The target is a DUF2730 family protein from Gammaproteobacteria.

Target sequence: MLEALDFIQRHWAIVVTVGGAVWTYFWLTMDSKYARKSDVADLRKAIETNEKSLSEVKGELRHLPTSKEVADLRLLMTEMKGKTDVLNTNIGSLNHQVKLLIEKEVNKE

Starting binder, a 68-residue minibinder: SREEIIAKLKAQVEALDRLERDADDPDIRENLRFQKKINEALIELLETGEESVRDVREPLREYLEFLS

Backbone model:
Amino acid sequence: MLEALDFIQRHWAIVVTVGGAVWTYFWLTMDSKYARKSDVADLRKAIETNEKSLSEVKGELRHLPTSKEVADLRLLMTEMKGKTDVLNTNIGSLNHQVKLLIEKEVNKE
Amino acid sequence: SREEIIAKLKAQVEALDRLERDADDPDIRENLRFQKKINEALIELLETGEESVRDVREPLREYLEFLS
Repeated sequence: MLEALDFIQRHWAIVVTVGGAVWTYFWLTMDSKYARKSDVADLRKAIETNEKSLSEVKGELRHLPTSKEVADLRLLMTEMKGKTDVLNTNIGSLNHQVKLLIEKEVNKE
Repeated sequence: SREEIIAKLKAQVEALDRLERDADDPDIRENLRFQKKINEALIELLETGEESVRDVREPLREYLEFLS
């Protein structure tokens, strides 16, 4: 009886210790899964700057003879703008939701 | 002007390089790396003209696959 209870208690402690270590490891890595706020702002600004530069370069491409290669490039630039516009919108929406949650926590007081 | 656009792209490459090294999130770092490669290819396109069009298409396709 006592040996079985001691065995169960020993295994329980091992499970809790391993589970605690796994949970701690997961918590410590949570920041890398959710991007830091400053990194996200930097990415958003870089995307906006690159979209402006891409538009300017696309304008310069109009001076080149139209070819299959130039047409493909213009299409790729347009597709990039579309994809990065969606990404920027999603980033902006997430930042707004986080800001609202922070304001609710502060204003509870 | 063309020369003004090249200067902006070069400044952007330097800024992207710094941001890439400083970013902690690997997905953001990879995004910044792709953007840097695209800007470098755009500079080459503007400096050498039509001959570099194929060289710009490849980084753009890679970035689009990354984003998909």

Every structure and outcome here is a computer prediction, with nothing measured in the lab.

## Round 1: position 23

The first change is A to P at position 23. Versus the starting design, our initial template, this variant is probably an equally good binder.

In this binder loop, alanine only grazes the target's D39, while proline rests against it. Binder E50 also picks up target P65, and binder D24 no longer sits close to the like-charged D39. None of this adds up to a gain, so alanine stays.

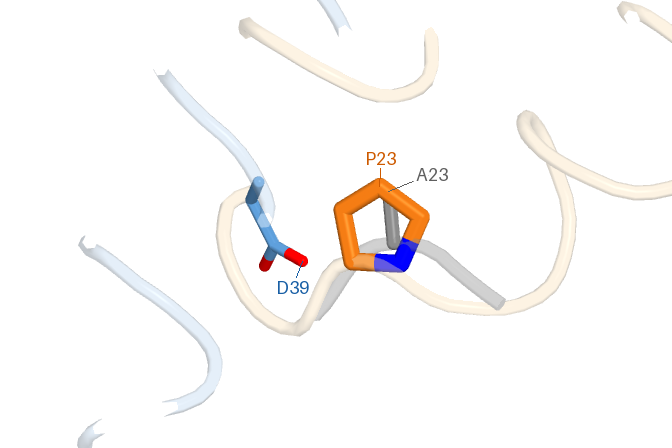
A to P at binder position 23 beside target D39, with the old side chain in gray, the new one in orange and target residues in blue. Dashes in these pictures mark polar contacts in a single prediction; only those that persist from model to model count as bonds in the text.

## Round 2: position 31

With N to M at position 31, predicted binding falls sharply.

The asparagine, in the binder's second helix, lies against target L43. Methionine might seem a natural partner for leucine, but the variant cannot be placed reliably on the target, so there are no new contacts to explain the drop. The template keeps N31.

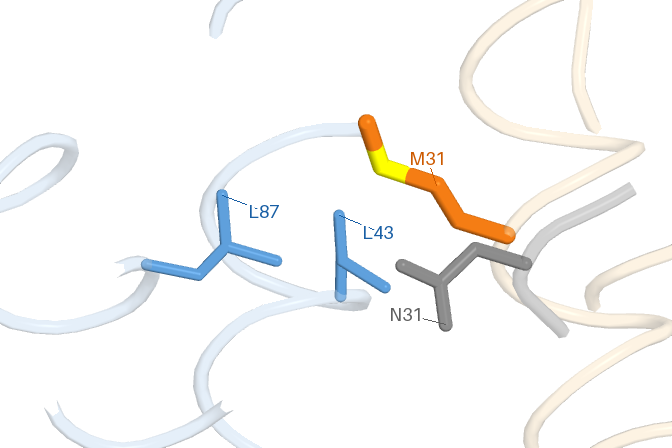
N to M at position 31, overlaid on the earlier pose, with target L43 and L87.

## Round 3: position 24

Swap D to E at position 24, and the binder is expected to bind the target as before.

Both loop residues form a backbone hydrogen bond with target D39. Glutamate also avoids aspartate's close approach to that negative charge, but the repulsion apparently costs little. The template is unchanged.

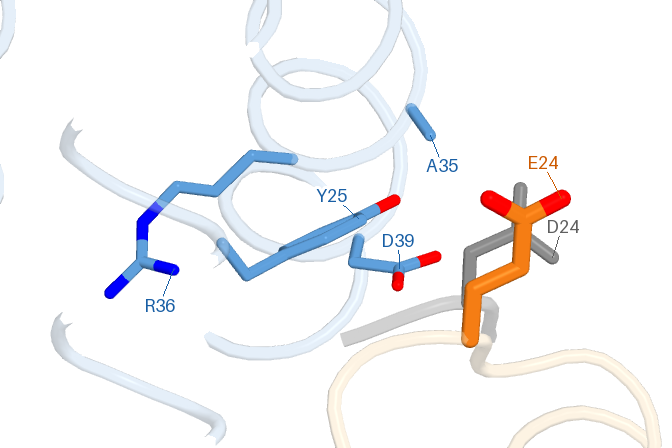
D to E at position 24, with target Y25, A35, R36 and D39.

## Round 4: position 32

Next comes L to F at position 32. This variant is probably a stronger binder than the template.

From the second helix, leucine reaches only target L43. Phenylalanine keeps that contact and extends to D42 and A46. Its broad ring plausibly covers more of the target helix, where the small A46 leaves room. F32 joins the template.

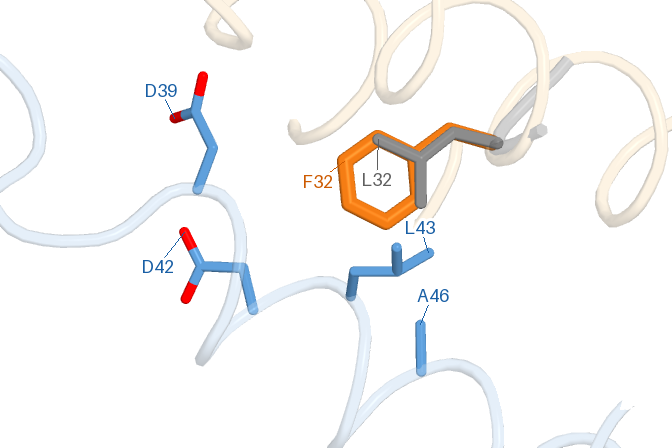
L to F at position 32, with target D39, D42, L43 and A46.

## Round 5: position 64

With L to F at position 64, modelled binding drops steeply.

This leucine in the binder's third helix nestles against target E79, M80 and K83. The phenylalanine variant has no dependable binding geometry. A rigid ring may be hard to fit among these long side chains, and L64 stays.

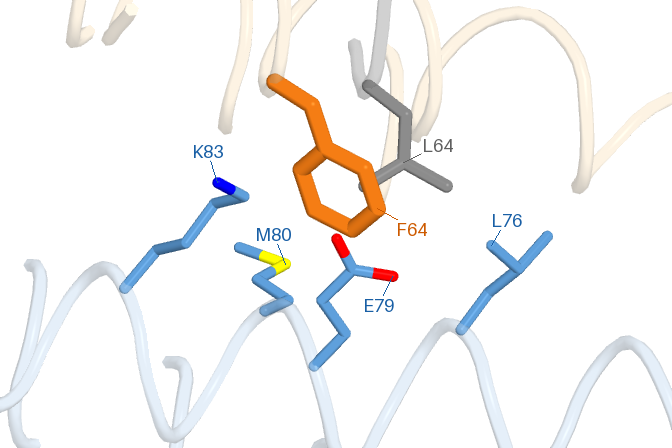
L to F at position 64, with target L76, E79, M80 and K83.

## Round 6: position 22

After D to F at position 22, the binder is predicted to bind less readily.

The aspartate, at the end of the first helix, only brushes target D39, and phenylalanine finds no lasting partner on the target. The contacts say little about the loss, though a greasy ring left exposed could be a liability. We keep D22.

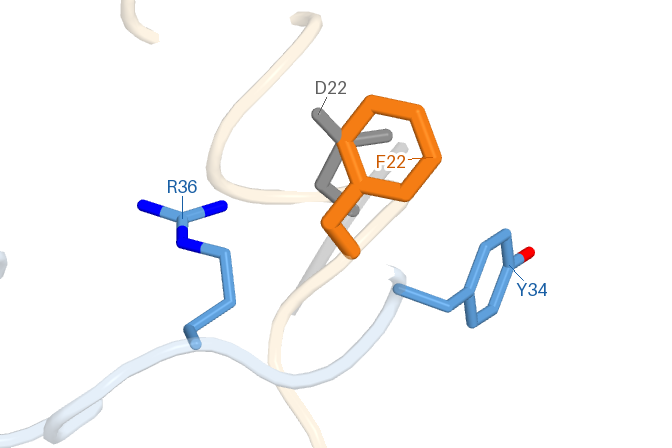
D to F at position 22, with target Y34 and R36.

## Round 7: position 24

The variant with D to N at position 24 probably binds about as well as the template.

Asparagine preserves the backbone hydrogen bond to target D39 and removes the binder's negative charge beside it. As in round 3, easing that repulsion seems to matter little, and D24 remains.

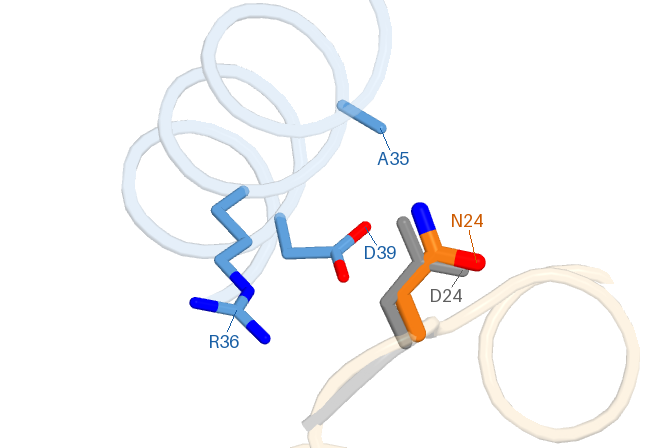
D to N at position 24, with target A35, R36 and D39.

## Round 8: position 31

With N to H at position 31, predicted binding rises.

Histidine leans on target L43 just as asparagine does. Elsewhere, binder Q35, I38 and Y63 lose contact with target A46, M80 and T84, respectively, so the contacts do not account for the gain. Given methionine's result, this site may prefer a compact side chain with some polarity. H31 enters the template.

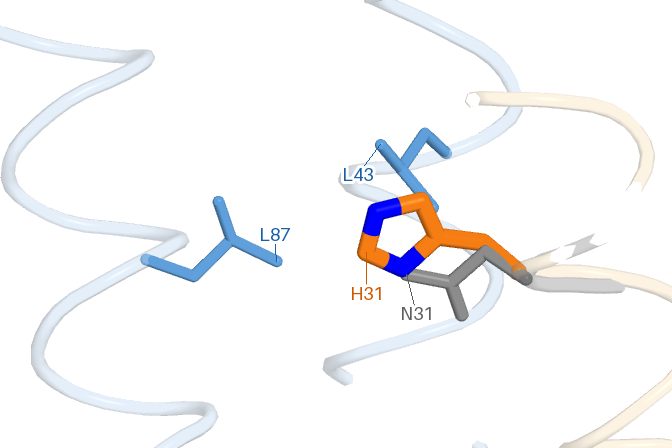
N to H at position 31, with target L43 and L87.

## Round 9: positions 23, 54 and 60

This round combines A to N at position 23, R to H at position 54 and L to V at position 60. The binder is now expected to bind less readily.

Binder N23 meets target D39 and hydrogen bonds to D42. In the third helix, H54 gives up arginine's salt bridge to target E69, while V60 still touches target L76 and M80. Among other shifts, binder E50 comes near the like-charged E69, and binder N39 loses its hydrogen bond to target N50. Those polar losses could outweigh the gains, but no single change can be blamed. None is kept.

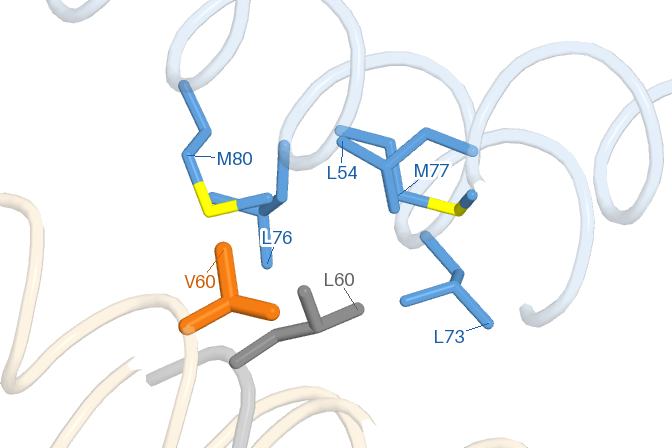
L to V at position 60, with target L54, L73, L76, M77 and M80.

## Round 10: position 64

With L to M at position 64, computed binding stays level.

Methionine holds leucine's contacts with target E79, M80 and K83 and adds L76. Its flexible chain may adapt where phenylalanine's ring cannot, but the added reach brings no clear benefit. The template retains L64.

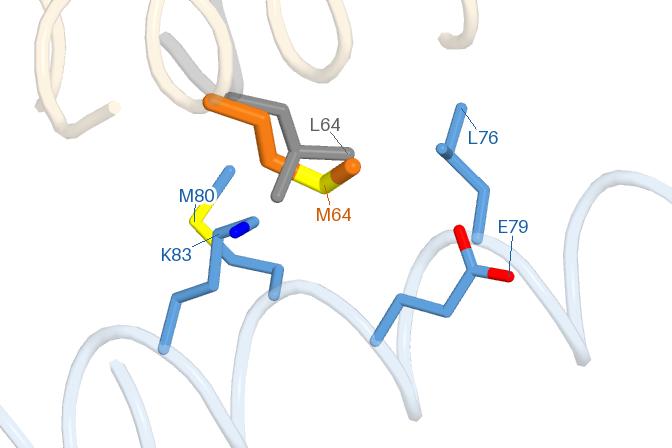
L to M at position 64, with target L76, E79, M80 and K83.

## Round 11: position 42

Change L to M at position 42, and the binder is predicted to bind as before.

Leucine, in the second helix, sits against target V57. Methionine also reaches target L54 and M77, while binder L46 slips away from V57. This looks like an even trade within a hydrophobic patch, and L42 stays.

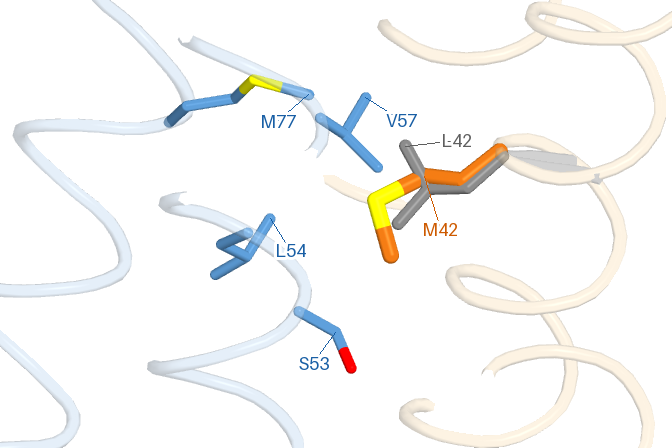
L to M at position 42, with target S53, L54, V57 and M77.

## Round 12: positions 2, 50 and 67

Here we have R to Q at position 2, E to L at position 50 and L to Y at position 67. Versus the template, this is probably a much weaker binder.

In the template, binder E50 starts the third helix against the target's loop residues L64 and P65. Binder R2 lightly touches target E60, and binder L67 skims target M80, K83, T84 and L87. The variant yields no trustworthy complex, leaving the cause unresolved, and all three changes are dropped.

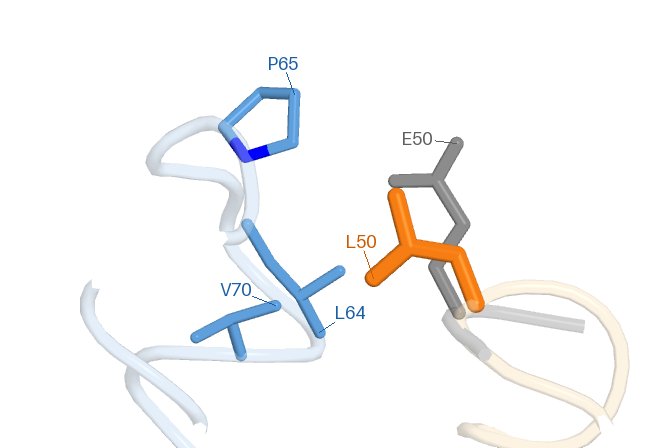
E to L at position 50, overlaid on the earlier pose, with target L64, P65 and V70.

## Round 13: position 67

With L to R at position 67, predicted binding falls a long way.

Leucine makes only glancing contact near the binder's C-terminus, yet with arginine the binder's placement becomes uncertain. A positive charge may sit poorly near target K83 and the hydrophobic M80 and L87. Tyrosine also appears here in a much weaker variant, so leucine's size and shape may matter too. L67 stays.

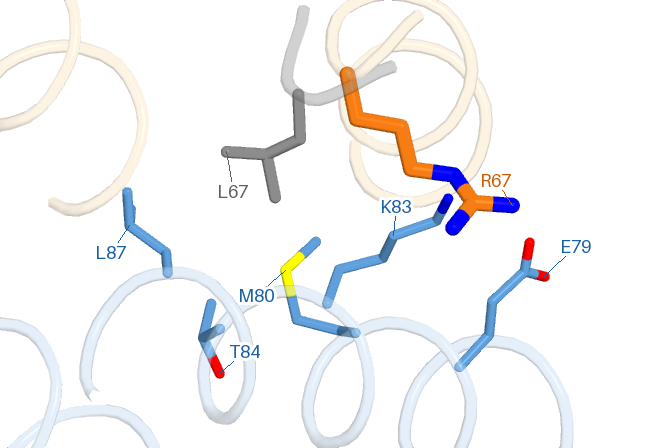
L to R at position 67, overlaid on the earlier pose, with target E79, M80, K83, T84 and L87.

## Round 14: positions 5, 23 and 42

Combine I to P at position 5, A to Y at position 23 and L to I at position 42, and the binder is expected to bind far less readily.

The original residues meet target E56 and E60, the edge of D39, and V57, respectively. No reliable arrangement emerges for the variant. Proline can disrupt a helix, which makes position 5 a suspect, but the changes are not tested separately. The template stands.

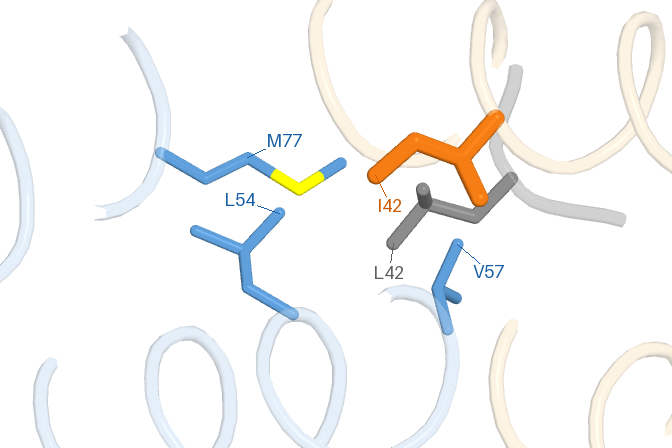
L to I at position 42, with target L54, V57 and M77.

## Round 15: position 5

The variant with I to L at position 5 is probably just as good a binder as the template.

Isoleucine, in the first helix, lies along target E56 and E60. Leucine touches E56 and V57 instead, and binder L46 loses V57. Either hydrophobic shape seems to serve, so I5 remains.

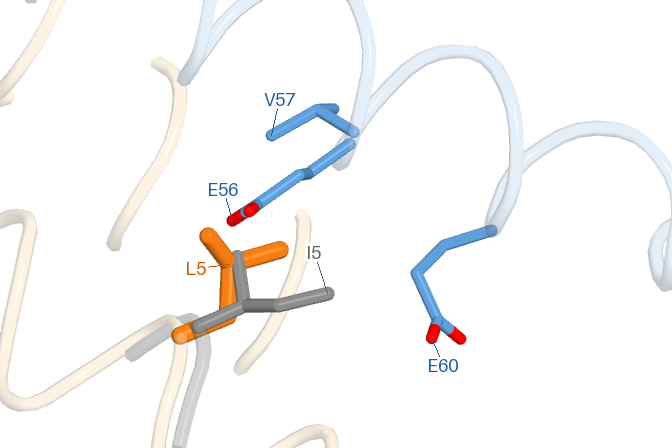
I to L at position 5, with target E56, V57 and E60.

## Round 16: positions 16, 24 and 60

With L to Y at position 16, D to H at position 24 and L to D at position 60, modelled binding plunges.

In the template, binder L16 just reaches target A46, D24 hydrogen bonds to target D39, and L60 presses against target L76 and M80. The variant has no credible docked structure. Putting a charge against that hydrophobic pair is a plausible cause, though the other changes may contribute. All are discarded.

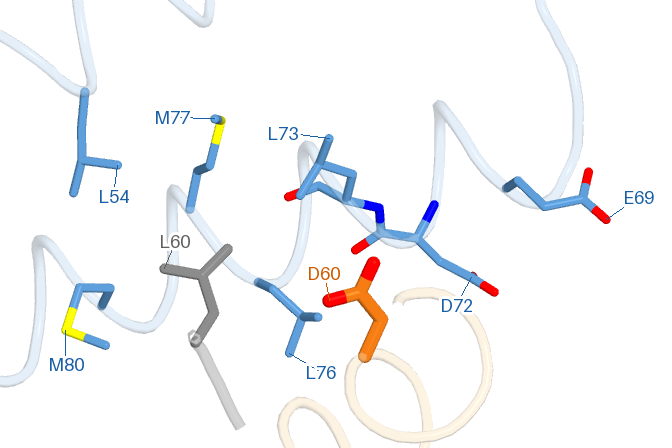
L to D at position 60, overlaid on the earlier pose, with target L54, E69, D72, L73, L76, M77 and M80.

## Round 17: positions 12, 35 and 57

Make Q to S at position 12, Q to I at position 35 and R to I at position 57, and the binder is predicted to bind more readily.

Binder S12 lets go of target T49. In the second helix, where Q35 has only faint contacts, I35 settles against target A46, I47 and N50. In the third, I57 keeps target L73 and L76 but forfeits arginine's salt bridge to D72. Better hydrophobic packing may outweigh the losses, although credit belongs to the set. All three are carried forward.

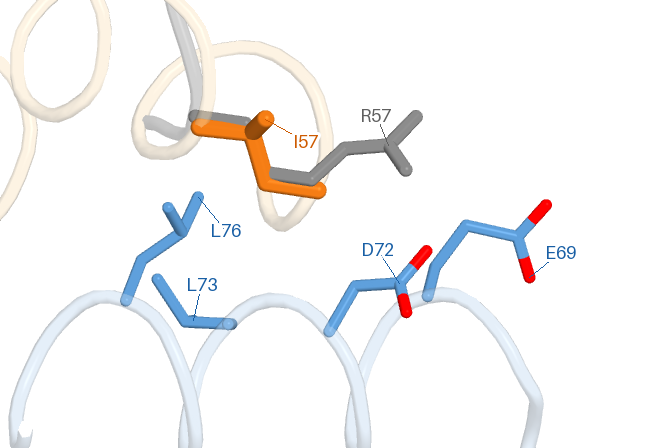
R to I at position 57, with target E69, D72, L73 and L76.

## What the target wants

The best design carries S12, H31, F32, I35 and I57, and is predicted to bind far better than the start.

Final binder: SREEIIAKLKASVEALDRLERDADDPDIREHFRFIKKINEALIELLETGEESVRDVIEPLREYLEFLS

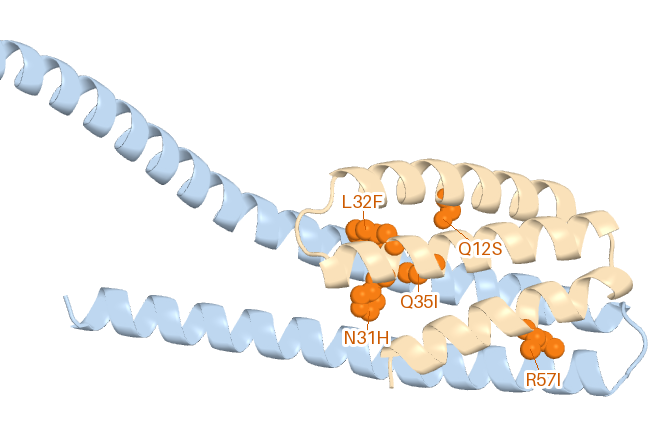
The final complex, with the target in pale blue, the binder in pale orange and side chains that differ from the start as orange spheres.

The predictions favor a largely hydrophobic interface carried by the binder's second and third helices. Binder I28, H31, F32 and I35 cover the target stretch around L43, A46 and I47, with histidine at 31 and an aromatic ring at 32 each helping on its own. Binder L42 and L46 meet target V57, while V53, V56, I57, L60 and L64 follow target L73, L76 and M80. Aliphatic side chains suit these sites, and methionine is tolerated at 42 and 64.

The favored design also keeps salt bridges from binder K8 to target E56 and from binder R54 to target E69, plus a hydrogen bond from binder N39 to target N50. Position 24 accepts D, E or N about equally.

The predictions argue against methionine at 31, phenylalanine at 22 or 64, and arginine at 67. Less certainly, since they appear only in combinations, they also discourage proline at 5 and a charge at 60.